# Nanobody variants against MutT4

The target is the bacterial mutator protein MutT4.

Target sequence: MTDITVDLNGYCVNLRVAAIVTRGTEVLLCRPRGHDWWFLPGGRIKTNEDSHAALHRELTEEIGPGFEVIRPTVIVENFFDLDGTRFHELCTIYEVAWNGGELNGNPAEYEEVFAWFPREQLADIVLKPDFLKEPINNPQPGLQLIVNRDN

Starting nanobody, numbered sequentially along the chain: QVQLVESGGGLVQAGGSLRLSCAASGFKFRKYNFGWYRQAPGKQRELVAAIIFEVYKKYGDSVKGRFTISRGNAKNTVYLQMNSLSVEDTAVYYCADKHEAAPFGFGGEEFDYWGQGTQVTVSS

Folding the sequences together gives this model.
């Protein structure tokens, strides 16, 4: 199995999953090394792997097995340019409950960090992409589709 | 501890070839995008090549058609094949990485971590 990323007619096309992992009123975010901004845990979907399986695999690797996948909650169609490369990304975001103790697995080595944030603190941090603050704070009962285009 | 260690630099005659390697350790290699940069004396550091999500390869205009970036995921190594070298290619070459979760800020933003560099000197 290989990660699903293809070059189609000058576009980089990705399939990804991400998780809104919750513990009470807190949400789990990840900070990459050398930066002060945060993102949702997740990763790329592999060939012959459904999004639920991909999410379970990525989270088990990143934070250990103390979670329960609840449901898909947001699908993002994300269209952006990065340094002259055009991207077309589909990301399926799941609601996930954390029921474990301390996070398991290799902490993001060196400077990659997982941390819990009260939802009310999201307004005060840099989250990438920023438009995810809304569905994190105002989850809908059904599946929400978000289309983002960089202008 | 994070390490990006470049190797394969050295002295080469104009028209010759070199292959640079960047051995990566201390992080999940498959979760990162990579680039090669170079800096000649008295000049700013410039992008030579980048490999994004294993499939997109971007090259600086002055090296397009002569240089090829690639990655070996089994060996946690990034490569730069440099052909048809000229004296203008003389520089310190740096390997750099960026977490794949940060694709939205790639234009004009620097990579997250940089290796120590390897010297390439092209003689006429």
């Amino acid at each position: 199995m290989t990660d699903i990323t293809v070059d189609l007619n000058g576009y980089c096309v990705n399939l990804r999953v991400a998780a809104i992992v919750t513990r009470g009123t807190e949400v789990l975010l990840c900070r990459p090394r050398g930066h002060d901004w945060w993102f949702l845990p997740g990763g790329r979907i592999k060939t012959n792997e459904d999004s639920h399986a991909a999410l379970h695999r990525e989270l088990t690797e990143e934070i250990g097995p103390g979670f329960e996948v609840i449901r898909p909650t947001v699908i993002v169609e994300n269209f952006f340019d990065l340094d002259g490369t055009r991207f077309h990304e589909l990301c399926t975001i799941y609601e996930v409950a954390w029921n474990g103790g301390e996070l398991n697995g290799n902490p993001a080595e060196y400077e990659e960090v997982f941390a819990w944030f009260p939802r009310e603190q999201l307004a005060d941090i840099v989250l990438k992409p920023d438009f995810l603050k809304e569905p994190i704070n105002n989850p809908q009962p059904g599946l929400q589709l978000i289309v983002n285009r960089d202008n | 501890q994070v390490q990006l260690v470049e190797s394969g630099g050295g002295l080469v005659q104009a028209g010759g070839s070199l292959r640079l390697s960047c051995a990566a350790s201390g992080f999940k290699f498959r979760k990162y995008n990579f680039g090669w940069y170079r800096q000649a004396p008295g000049k700013q550091r410039e992008l030579v090549a980048a490999i994004i999500f294993e499939v997109y390869k971007k090259y600086g205009d002055s090296v397009k058609g002569r240089f090829t970036i690639s990655r070996g995921n089994a060996k946690n190594t990034v490569y730069l094949q440099m052909n048809s070298l000229s004296v203008e290619d003389t520089a310190v070459y740096y390997c750099a990485d960026k977490h794949e979760a940060a694709p939205f800020g790639f234009g004009g933003e620097e990579f997250d971590y940089w290796g120590q560099g390897t010297q390439v000197t092209v003689s006429s």

All structures and binding outcomes here are computational estimates, and none has been measured.

Mutant 1. In the starting binder, Arg30 forms salt bridges with target Asp3, Glu58 and Glu61, and Asp97 with target Arg33. What does Arg30Tyr/Asp97Ser do? Prediction: It is inferior by the score, so the start remains the running best. No reliable pose emerges. Lost charge pairing may be responsible, but neither change can be singled out.

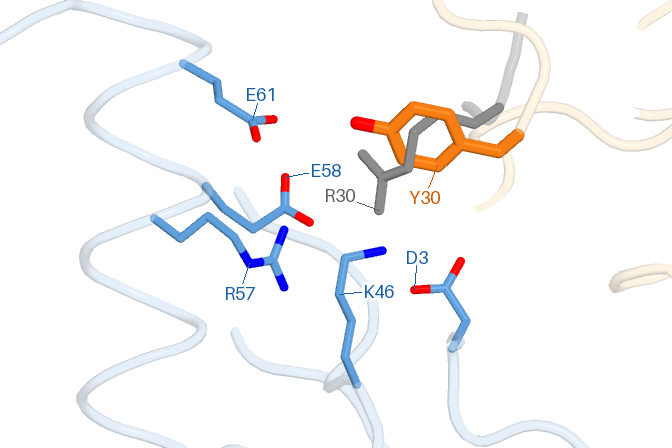
Arg30Tyr, with the old side chain gray, the new one orange, and target Asp3, Lys46, Arg57, Glu58 and Glu61 blue. In every panel, a dashed line is a polar contact in that particular model; the text goes by what most predictions agree on, which may be fewer bonds.

Mutant 2. Binder Glu54 pairs with target Arg44, close to the like-charged Asp3. How does Glu54Tyr/Asp97Tyr, which also replaces the partner of target Arg33, fare? Prediction: It is predicted to impair binding and is dropped. The pose is again uncertain. Both mutants so far remove Asp97, which suggests a role for it without isolating one.

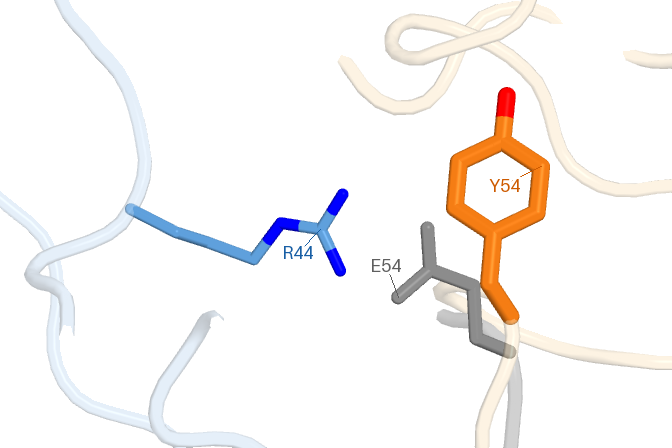
Glu54Tyr beside target Arg44.

Mutant 3. Binder Phe53 rests against target Thr5, Cys12, Asn14, Arg44 and Phe87, while Tyr56 hydrogen-bonds to target Asp7 and the Gly10–Cys12 backbone. What follows from Phe53Tyr/Tyr56Val? Prediction: The pair is predicted to improve binding and becomes the running best. Tyr53 touches target Thr5, Arg44 and Phe87, Val56 touches Cys12 and Thr85, and binder Lys58 gains a hydrogen bond to that threonine. The bonds made by Tyr56 appear dispensable, though neither change can be credited alone.

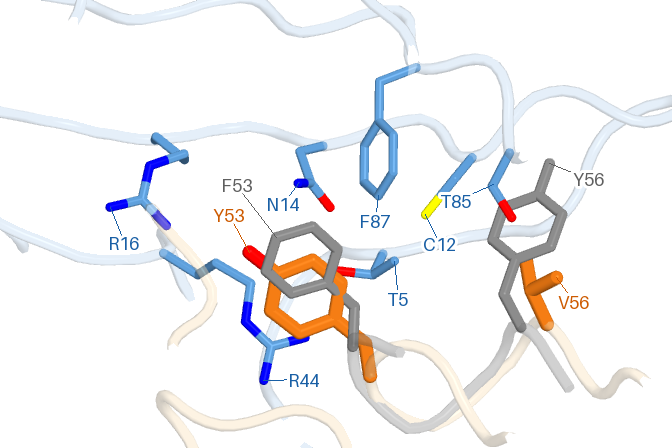
Phe53Tyr/Tyr56Val among target Thr5, Cys12, Arg44, Thr85 and Phe87.

Mutant 4. Binder Lys28 forms salt bridges with target Glu61 and Glu62, shares a backbone hydrogen bond with Glu109 and touches Tyr110. What does Lys28Leu do? Prediction: The mutant is less likely to bind, by the model, and is set aside. Leucine finds no stable contact, and binder Arg30 loses its backbone bond to target Arg44. This acidic patch probably favors a positive charge.

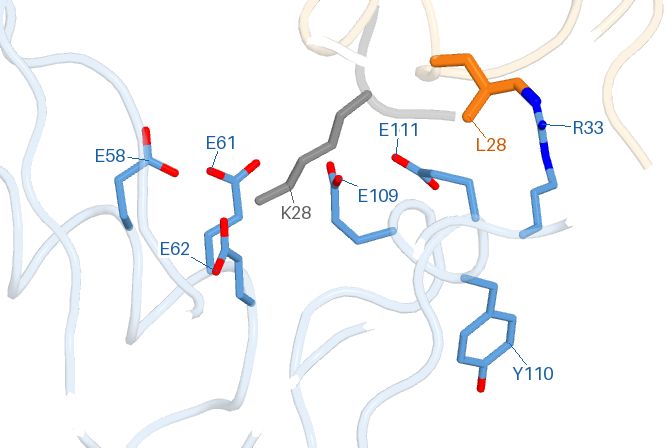
Lys28Leu with target Glu58, Glu61, Glu62, Glu109 and Tyr110.

Mutant 5. Binder Phe27 only grazes target Glu109, Tyr110 and Glu111. How does Phe27Lys compare? Prediction: The score is about level, and Phe27 stays. Lysine makes no lasting contact, so nearby acids do not guarantee a salt bridge.

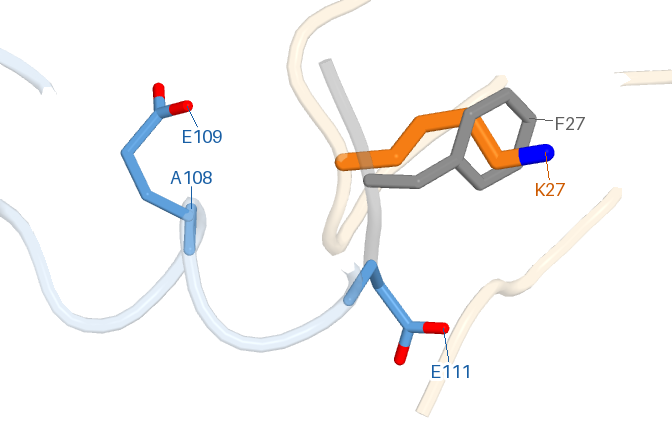
Phe27Lys near target Ala108, Glu109 and Glu111.

Mutant 6. What if Lys28Ile replaces the binder lysine that pairs with target Glu61 and Glu62? Prediction: This is predicted to diminish binding, so Lys28 stays. Isoleucine keeps the backbone bond to target Glu109 and lies against Glu109 and Tyr110. With those contacts present, the missing charge is the likeliest cause, as with leucine.

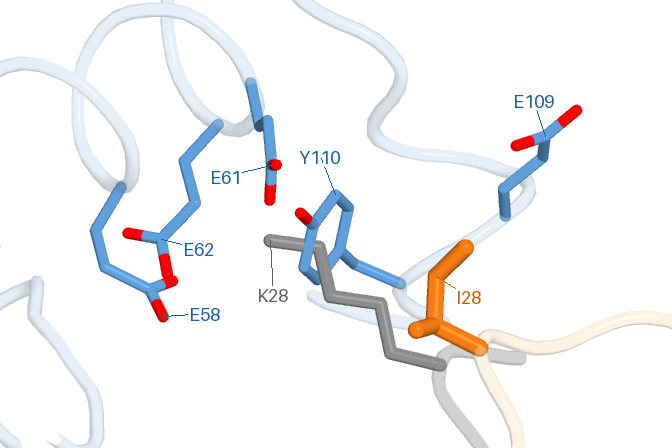
Lys28Ile with target Glu61, Glu62, Glu109 and Tyr110.

Mutant 7. Binder Arg30 here pairs with target Glu58, bonds through its backbone to Arg44, and sits near the positive Lys46 and Arg57. What does Arg30Tyr do alone? Prediction: It is inferior by the score and is not kept. Tyrosine hydrogen-bonds to target Glu61, but both the salt bridge and the backbone bond disappear. Either loss, or the ring's bulk, could be responsible.

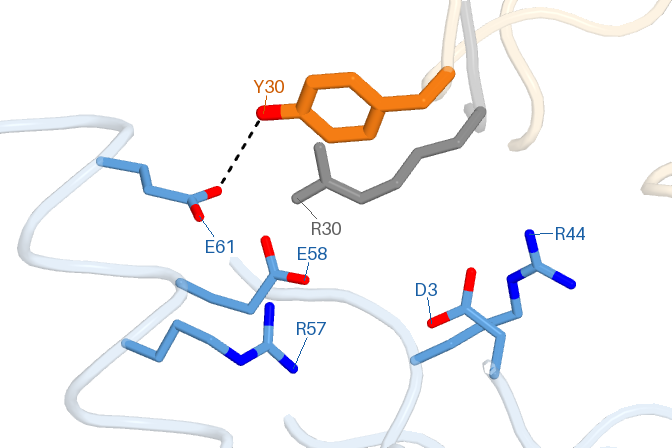
Arg30Tyr with target Asp3, Arg44, Arg57, Glu58 and Glu61.

Mutant 8. The binder's own Glu109 has no regular partner on the target. What is the effect of Glu109Asp? Prediction: Modelled binding is essentially unchanged, and the running best stands. The shorter acid also finds no partner, which probably explains the indifference.

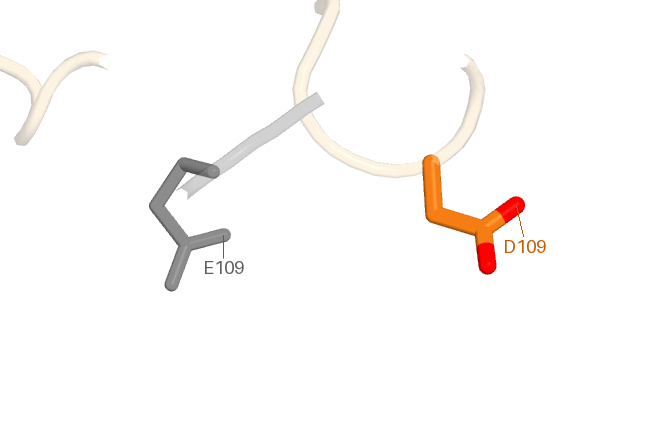
Glu109Asp, with the old binder overlaid on the new pose and no target residue near enough to draw.

Mutant 9. Binder Ala101 touches target Trp37. How does Ala101Phe fare? Prediction: It is predicted to boost binding and joins the running best. Phenylalanine reaches target Arg16 and Phe39 as well as Trp37. Its ring plausibly fills space against this largely aromatic surface that a methyl group leaves empty.

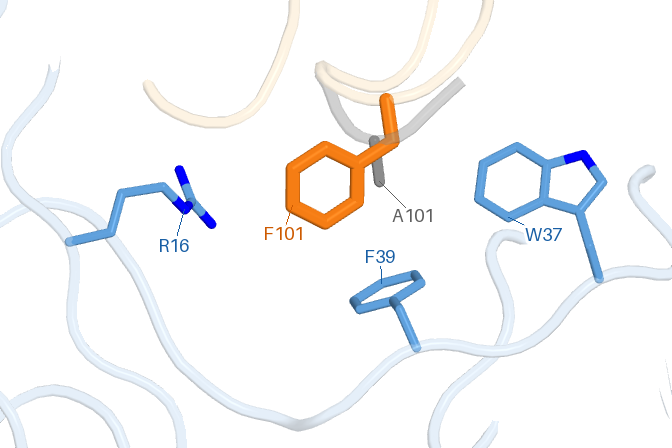
Ala101Phe with target Arg16, Trp37 and Phe39.

Mutant 10. Binder Glu110 makes no consistent contact with the target. What does Glu110Leu do? Prediction: The mutant is far inferior by the score and is discarded. Leucine settles against target Leu82, Asp83 and Phe87, the binder shifts, and its Lys28 loses a salt bridge to target Glu58. The new hydrophobic contact may pull the nanobody out of a better arrangement.

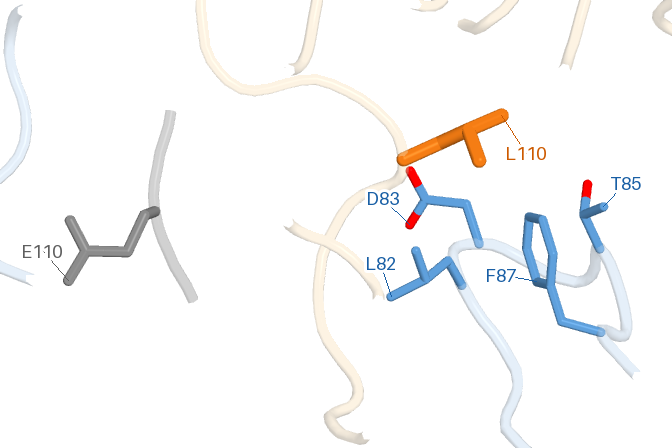
Glu110Leu with target Leu82, Asp83, Thr85 and Phe87, the old binder overlaid on the new pose.

Mutant 11. Binder His99 lies against target Pro32 and Phe39 and hydrogen-bonds to Glu112. What happens with His99Val? Prediction: It is predicted to impair binding greatly, so His99 stays. Valine touches target Pro32 and Trp37, but the pose moves and binder Phe101 leaves target Arg16 and Phe39. Histidine's combination of a flat ring and a hydrogen bond probably helps position the loop.

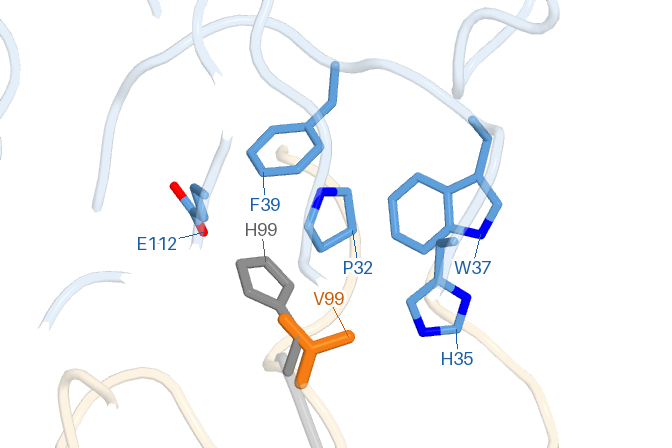
His99Val with target Pro32, Trp37, Phe39 and Glu112.

Mutant 12. Binder Phe27 now rests on target Glu111, and binder Glu100 pairs with target Arg16. How does Phe27Ser/Glu100Tyr compare? Prediction: By the model it is much less likely to bind, and it is dropped. Ser27 has no stable contact, while Tyr100 touches and hydrogen-bonds to target Arg44. The Arg16 bridge is gone, and binder Lys28 and Arg30 lose bridges to the target's acidic helix. The earlier tolerance of Phe27Lys points toward Glu100Tyr, but that change is not tested alone.

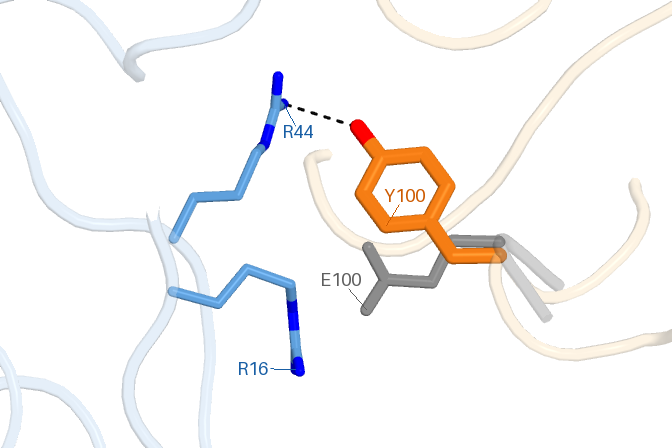
Glu100Tyr with target Arg16 and Arg44.

Mutant 13. Binder Ala102 brushes target His35, Trp37, Leu82 and Asp83. What does Ala102Gly do? Prediction: The score hardly moves, and alanine is retained. Glycine lightly touches target Trp37 and Lys128, while neighboring loop residues trade contacts. The methyl group seems to contribute little.

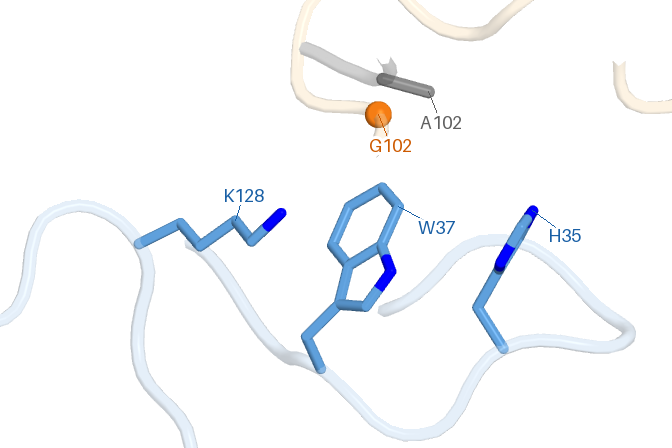
Ala102Gly near target His35, Trp37 and Lys128.

Mutant 14. The backbone of binder Gly105 hydrogen-bonds to target Asp83. What comes of Gly105Lys? Prediction: Expected binding is about the same, and Gly105 stays. Lysine holds no regular contact, suggesting that this backbone bond is expendable.

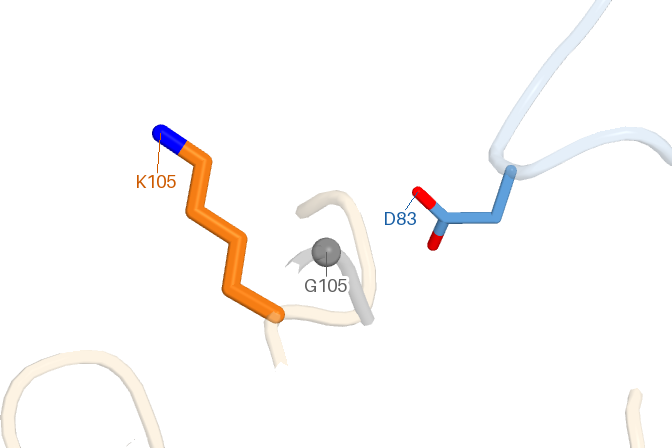
Gly105Lys beside target Asp83.

Mutant 15. In the running best, Arg30 forms salt bridges with target Asp3, Glu58 and Glu61, still near Lys46 and Arg57. How does Arg30Ala fare? Prediction: It is comparable by the score, and Arg30 is retained. Alanine loses the bridges but keeps the backbone bond to target Arg44. Arginine's attractions may be offset by repulsion from its positive neighbors. The penalty for Arg30Tyr therefore more likely reflects bulk or the lost backbone bond than lost charge.

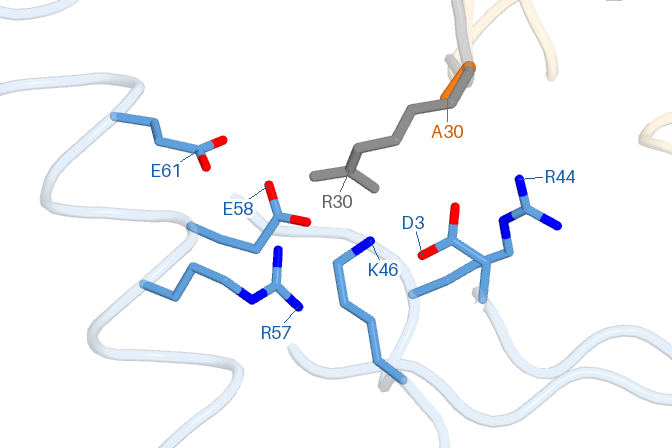
Arg30Ala with target Asp3, Arg44, Lys46, Arg57, Glu58 and Glu61.

Mutant 16. Binder Lys98 has no persistent contact with the target. What does Lys98Gly do? Prediction: The mutant is superior by the score and becomes the running best. Glycine has no such contact either, but binder Val2 and Tyr32 now meet target Arg33, and binder Lys28 regains its backbone bond to target Glu109. The effect is probably indirect, perhaps through giving the loops room to settle.

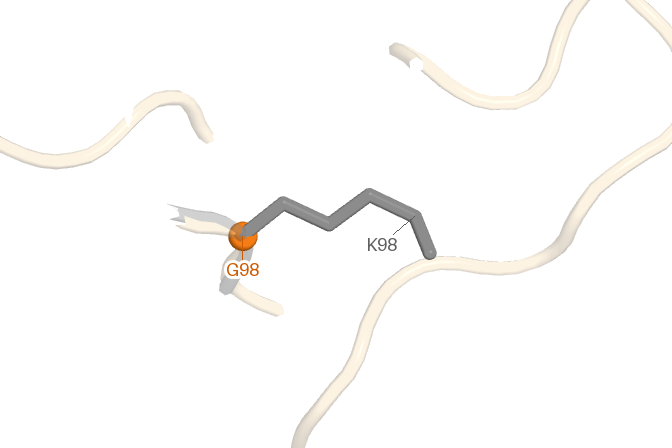
Lys98Gly, with no target residue near enough to draw.

Mutant 17. Binder Tyr53 lies against target Thr5, Cys12, Arg44 and Phe87. What follows from Tyr53Arg? Prediction: It is predicted to diminish binding sharply and is not kept. Arginine still touches target Cys12 and Phe87 and gains a salt bridge to Glu89, but it approaches the like-charged Arg16 and leaves Thr5 and Arg44. Repulsion and lost aromatic packing probably outweigh the new bridge.

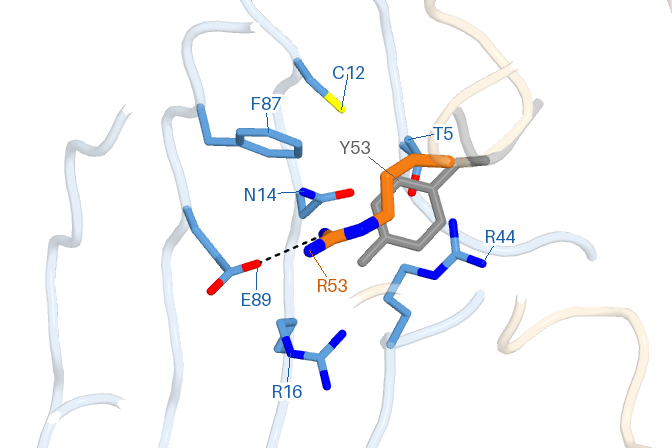
Tyr53Arg with target Thr5, Cys12, Arg16, Arg44, Phe87 and Glu89.

The best design overall carries Phe53Tyr/Tyr56Val/Lys98Gly/Ala101Phe. It is far superior to the start by the score, and its interface is predicted with confidence.

Final sequence: QVQLVESGGGLVQAGGSLRLSCAASGFKFRKYNFGWYRQAPGKQRELVAAIIYEVVKKYGDSVKGRFTISRGNAKNTVYLQMNSLSVEDTAVYYCADGHEFAPFGFGGEEFDYWGQGTQVTVSS

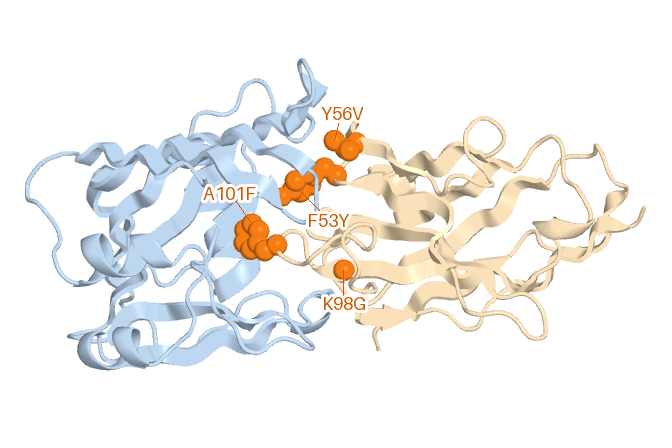
The final complex, with the target pale blue, the binder pale orange, and side chains that differ from the start as orange spheres.

The predictions favor a binder with lysine at 28 facing the target's acidic helix, histidine at 99 bonding to target Glu112, and aromatic rings at 53, against target Arg44 and Phe87, and at 101, against target Arg16, Trp37 and Phe39. They also favor glycine at 98 and, together with Tyr53, valine at 56. The binder's acids at 54, 97 and 100 pair with target arginines and seem worth keeping, although that evidence comes only from combined changes. Position 30 accepts arginine or alanine, both of which preserve the backbone bond to target Arg44. The predictions argue against aliphatic replacements at 28 or 99, tyrosine at 30, arginine at 53 and leucine at 110, even where these create new contacts.